Researcher: The target is 3-hydroxybutyryl-CoA dehydratase from Actinomycetes, possibly a single domain of it: MRPFTLPSHDQVLELPALLEGEVTPDFIDGNGHMNIRHYLDAGASGADHLCRGMGIDDTYRGQRRLGIFTAEHHIRYLAEMHEGRKFSVHTALVARSNRAAHLLSLIIDRDAEVLSCTVEILVVGVGMDTRRPADFPDDIARHMDELVNQSDGLSWPLPLSGAMGIRIRSDRS

The starting binder is this nanobody: QLQLVESGGGLVQAGGSMRLSCAASRNIKDYDAGWHRQAPGKQRELVAKIYDSLTYYADSVKGRFTISRDNTKNTVYLQMNSLKVEDTAVYYCAARPLMSDNAYWGQGTQVTVSS

Predicted complex (target, then binder):
Amino acid sequence: MRPFTLPSHDQVLELPALLEGEVTPDFIDGNGHMNIRHYLDAGASGADHLCRGMGIDDTYRGQRRLGIFTAEHHIRYLAEMHEGRKFSVHTALVARSNRAAHLLSLIIDRDAEVLSCTVEILVVGVGMDTRRPADFPDDIARHMDELVNQSDGLSWPLPLSGAMGIRIRSDRS
Amino acid sequence: QLQLVESGGGLVQAGGSMRLSCAASRNIKDYDAGWHRQAPGKQRELVAKIYDSLTYYADSVKGRFTISRDNTKNTVYLQMNSLKVEDTAVYYCAARPLMSDNAYWGQGTQVTVSS
């Protein structure tokens, strides 16, 4: 596993903000800091928004009878956010296989100008009627490949844990 | 079963303001709630959504519209400022648990912006 350097606030902002938020009193735990469940929720919200934008939406579930199931999370808490902090969520697609996708949500404290949290998410395509793994349709896979290409085109490495991933068969050759 | 009822639509002059309300039949604190709109002859588009304090705005409304919620009243609001004729549409409220089943939808409320 190689050591990695965390991207700067300005580097992460090269990815479009999918969501923006603020640490409200409801977010605060007994230590006066943002409760960890809200980091997970923010990261998951970014991933959900990205997936819907590529076509994994209500029509995908209702008409095509396909969905996704979250299989794994890996979360790194890098800097605390206090009440009143404004933050943004930036989600990238790291890699995909025929039936799985590895996403990374980056949570930026816009006031402190630091990367506060990373949420890696592994999702698996499923048939809604069978409740079994299913391949992504060609149109979805093409959208995923476009997003992976955008991620690969960044001038900075995505800050991955090394603990999660998808084996991408064809890209090694 | 969740029911959503929109209100606050109507006729407004360009440059004016209007606030839409979406009353939920029960607590929707943990729901991804939002507003979609459909203009005549066009596809329904996401306008804004909110989950906790996380918000999204379509580029066409960013800076002019504000989504908010009051969990004590089970209500989601859309404050629409600097209205334009192209904002004319039927506005639908939707709510859905995060990363889960199909959304619940209201019946819609008409917003008409006259020049």

Where does it sit?

Modeller: Against a largely helical surface and a neighbouring strand. Numbering runs sequentially along each chain, with no antibody scheme. In the binder's CDR2, Y51 and D52 hydrogen-bond to target D41 and H38, L54 nestles against target L19, A42 and F87, and T55 pairs backbones with target E20. CDR3 lies along target A44 to R52 and reaches R61. All structures and binding effects here come from computer models, not measurements.

Researcher: What does A103S do in CDR3?

Modeller: It is predicted to strengthen binding, and this variant becomes the current lead. Alanine only grazes target D58, whereas serine's hydroxyl hydrogen-bonds to it. The binder's framework residue W105 also gains a hydrogen bond to D58, so closer engagement of that aspartate probably explains the benefit.

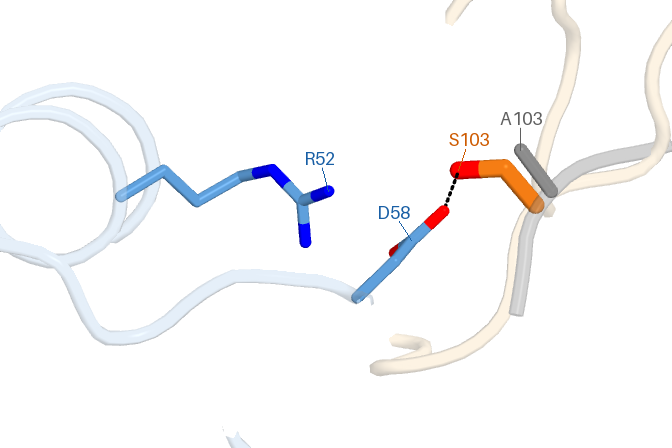
A103S, with the old side chain in gray, the new one in orange, and target R52 and D58 in blue. The close-ups each come from a single predicted structure, whose polar contacts are dashed; some don't hold up in repeat predictions, and the text doesn't count them.

Researcher: And R96H, in the same loop?

Modeller: Predicted binding is stronger, so the edit is kept. Arginine forms a salt bridge with target D48 but brings its positive charge close to target R52. Histidine, usually neutral, hydrogen-bonds to both and still rests against R52, which likely relieves repulsion without giving up either partner. Binder M99 also gains contact with target A47 and a backbone hydrogen bond to D48.

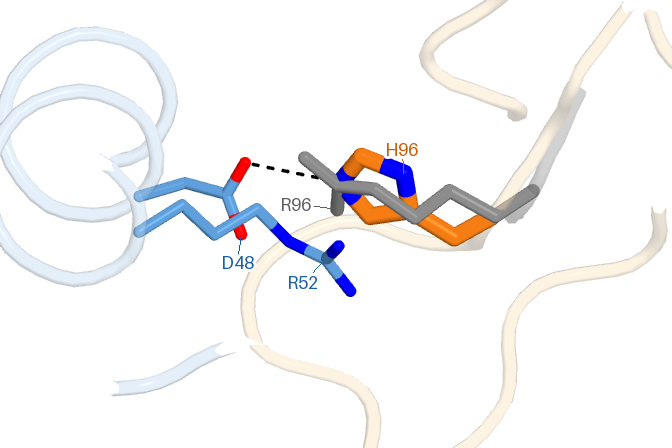
R96H beside target D48 and R52.

Researcher: What about H96E?

Modeller: That is predicted to weaken binding greatly, and histidine stays. The variant cannot be placed reliably, so what replaces the hydrogen bonds to target D48 and R52 is unknown. Glutamate might suit R52, but D48 would plausibly repel it.

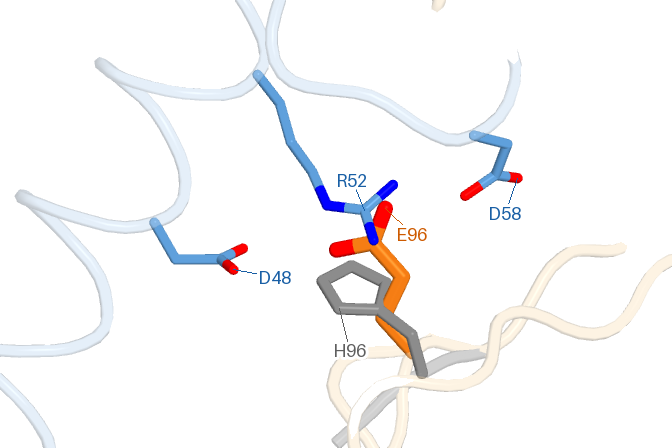
H96E laid onto the earlier design's pose, with target D48, R52 and D58.

Researcher: How does S53F fare in CDR2?

Modeller: It is predicted to be very harmful and is dropped. Serine hydrogen-bonds to the backbone of target E22. Phenylalanine instead lies against target F27, M34, H38 and F87, while binder Y51 loses its bond to target D41. The added packing apparently cannot repay the lost polar contacts.

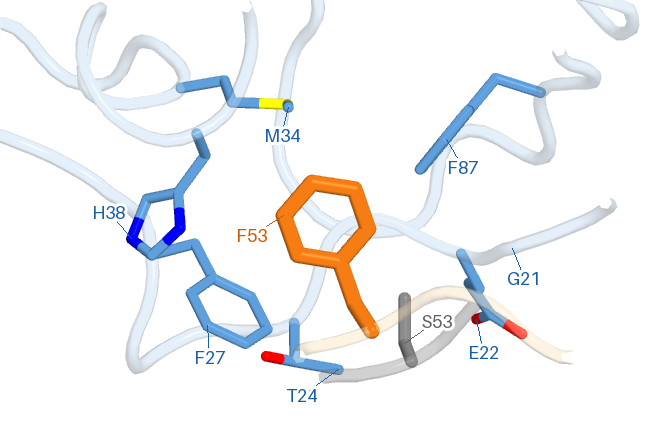
S53F among target E22, F27, M34, H38 and F87.

Researcher: What happens with D101Y in CDR3?

Modeller: Predicted binding is about the same, so the current lead stands. There, aspartate touches target R61 and M128. Tyrosine spreads across target R52, I56, D57, R61 and I68, and the contacts do not explain why this broader footprint brings no gain.

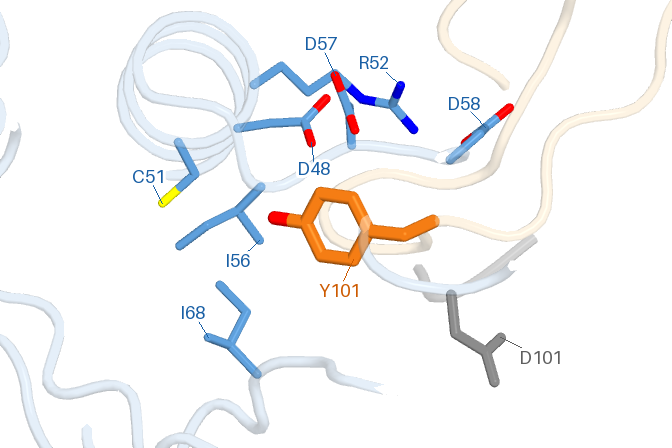
D101Y with target R52, I56, D57 and I68.

Researcher: And K49F in CDR2?

Modeller: Predicted binding is much weaker, and lysine is retained. Both side chains lean on target H49, and phenylalanine adds target L19. Over in CDR3, however, M99 loses its contact with target A47 and its backbone bond to D48, and S103 loses a hydrogen bond it has by now formed with target R52. The rigid ring may shift how the whole nanobody sits.

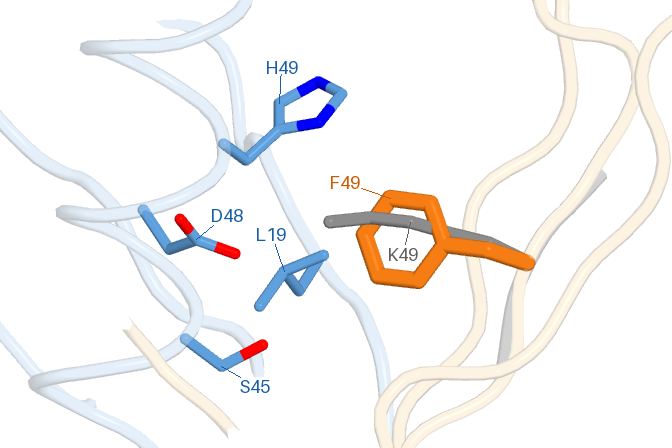
K49F near target L19, S45, D48 and H49.

Researcher: What comes of S100W in CDR3?

Modeller: It is predicted to be harmless but no improvement, so it is not adopted. Serine's backbone hydrogen-bonds to target R61. Tryptophan reaches target A47, D48, C51, I68, F69 and V123, a mostly hydrophobic patch, and hydrogen-bonds to T70. Meanwhile binder H96 and M99 lose their hydrogen bonds to target D48, so gains and losses may cancel.

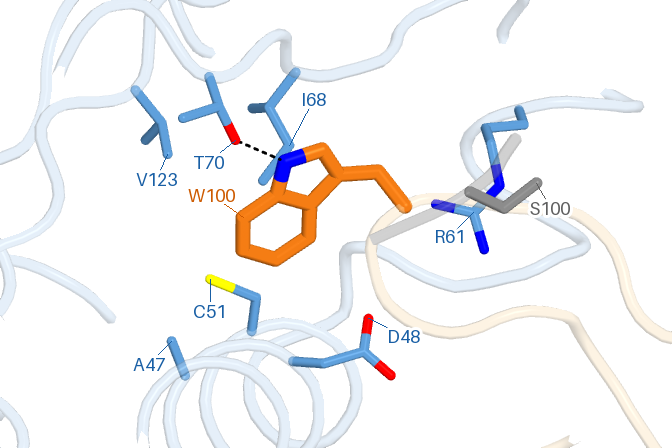
S100W with target A47, D48, C51, I68, T70 and V123.

Researcher: How about S103K?

Modeller: Predicted binding is essentially unchanged, and serine remains. Serine hydrogen-bonds to target R52 and D58, while lysine lies against D58 with its charge near R52. Attraction to one may offset repulsion from the other, and serine's particular bonds appear replaceable.

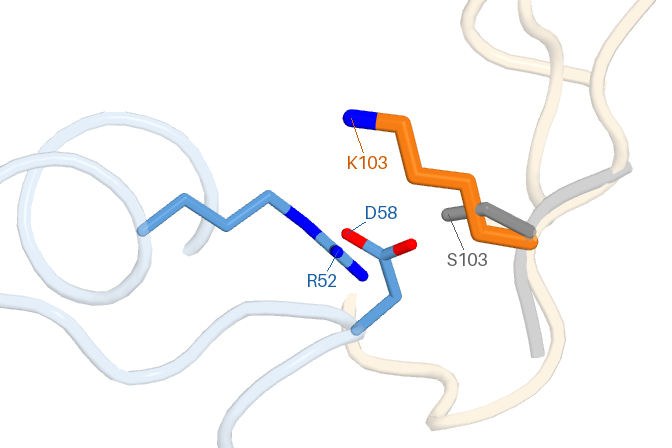
S103K beside target R52 and D58.

Researcher: What does D101L do?

Modeller: This edit is predicted to be helpful and joins the current lead. Where aspartate touches target R61 and M128, leucine settles against I56, D57, R61 and G67. Binder S103 trades its hydrogen bond to target D58 for simple contact. Leucine is cheaper to bury than a charged group, but since tyrosine brings no gain, its compact, nonpolar shape probably matters too.

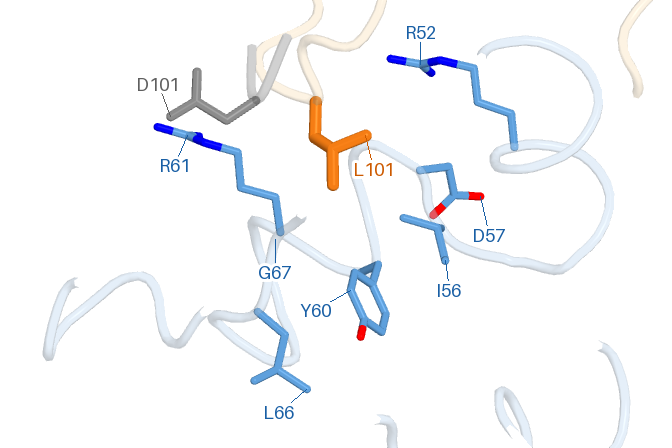
D101L among target I56, D57, R61 and G67.

Researcher: And Y51L in CDR2?

Modeller: It is predicted to weaken binding sharply, so tyrosine stays. Leucine still touches target D41 but has no hydroxyl to hydrogen-bond with it. CDR3 also loses contacts, between L101 and target D57, N102 and target R61, and S103 and target R52. This suggests that the tyrosine helps position the whole binder.

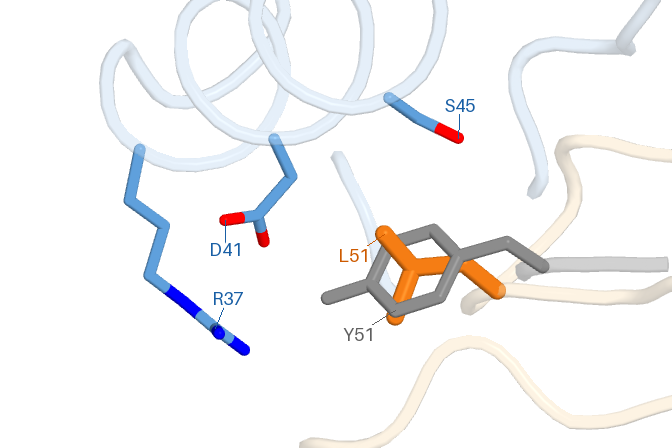
Y51L near target R37, D41 and S45.

Researcher: What does S53F do now that the binder carries L101?

Modeller: Predicted binding is weaker, and the edit is again set aside. This time the ring meets target T24, D26 and F27, and binder L98 gains contact with target A44. In both backgrounds serine's bond to the target E22 backbone disappears, making that a likely shared cause.

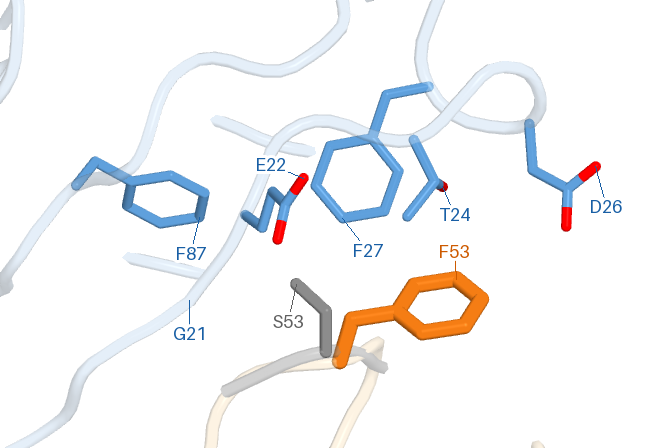
S53F with target E22, T24, D26 and F27.

Researcher: What about N102W in CDR3?

Modeller: It is predicted to be very harmful, leaving the current lead unchanged. Asparagine rests against target R61, while the tryptophan variant has no trustworthy placement. The ring may be too bulky, though there are no contacts to confirm that.

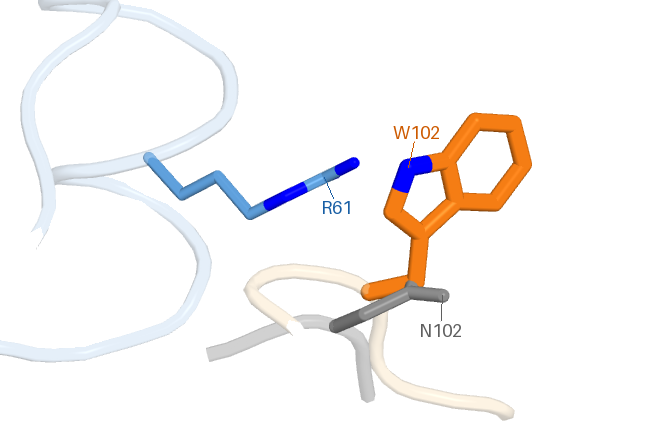
N102W laid onto the earlier design's pose, beside target R61.

Researcher: How does H96Y fare?

Modeller: Predicted binding is far weaker, so histidine is kept, along with its bonds to target D48 and R52. The variant's binding geometry is uncertain. Tyrosine may be too long to bridge that pair, and simply lacking a positive charge seems insufficient here.

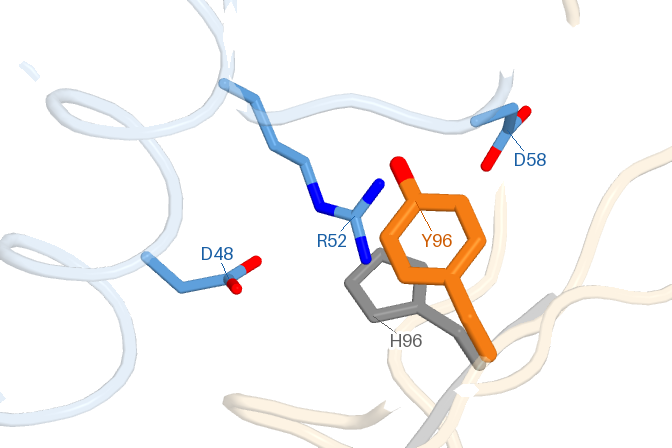
H96Y near target D48, R52 and D58.

Researcher: And S103N?

Modeller: This is predicted to weaken binding substantially and is not carried forward. In the current lead, serine hydrogen-bonds to target R52 and touches D58. With asparagine, no dependable arrangement emerges. Size alone is a poor explanation, because lysine is tolerated in the earlier background, so the cause remains open.

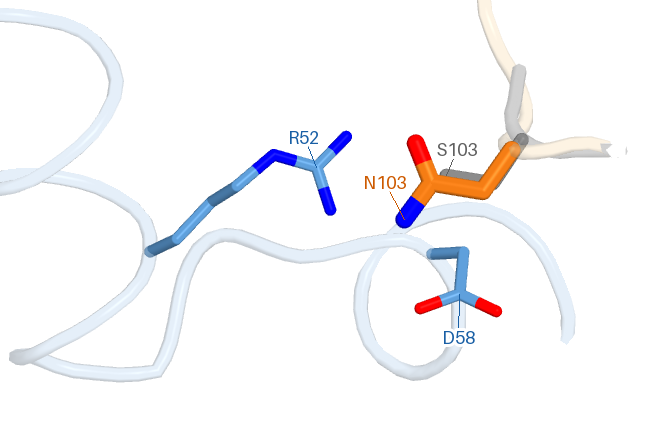
S103N laid onto the earlier design's pose, with target R52 and D58.

Researcher: What happens with L98N in CDR3?

Modeller: The edit is predicted to be strongly harmful, and leucine stays. Leucine lies against target D41 and S45 on the helix, whereas the variant's position is unresolved. A similarly sized amide may pay for shedding water without finding suitable hydrogen-bond partners.

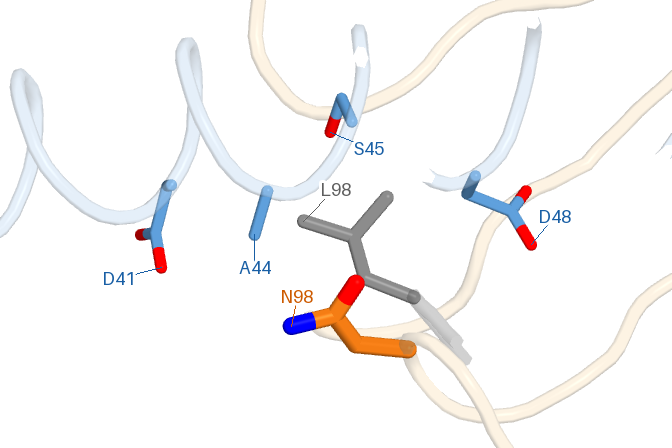
L98N near target D41, A44, S45 and D48.

Researcher: Which design is best overall?

Modeller: The one combining A103S, R96H and D101L. Its predicted binding is much stronger than the starting nanobody's, and its interface is modelled with confidence. Its sequence is: QLQLVESGGGLVQAGGSMRLSCAASRNIKDYDAGWHRQAPGKQRELVAKIYDSLTYYADSVKGRFTISRDNTKNTVYLQMNSLKVEDTAVYYCAAHPLMSLNSYWGQGTQVTVSS

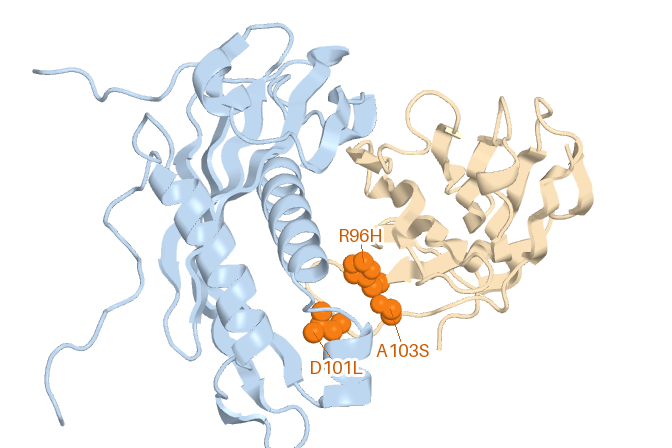
The whole final complex, with the target in pale blue, the binder in pale orange, and side chains that differ from the start as orange spheres.

Researcher: So what does this target want from a binder?

Modeller: In CDR3, the predictions favor histidine at 96 to bridge the target's oppositely charged D48 and R52, leucine at 98 against the helix, and leucine at 101 against target I56 and R61. At binder position 103 they favor serine near target R52 and D58, with lysine tolerated. In CDR2, they favor K49 beside target H49, Y51 bonded to target D41, and S53 bonded to the target E22 backbone. Binder D52, L54 and T55 also support the modelled interface, though no edit tests them.

They argue against glutamate or tyrosine at binder position 96, phenylalanine at 49 or 53, leucine at 51, tryptophan at 102, and asparagine at 98 or 103. Large aromatics at 100 and 101 add contact without predicted benefit. Overall, the predictions favor side chains that fit the local shape and charge while preserving the hydrogen bonds to target E22, D41 and D48.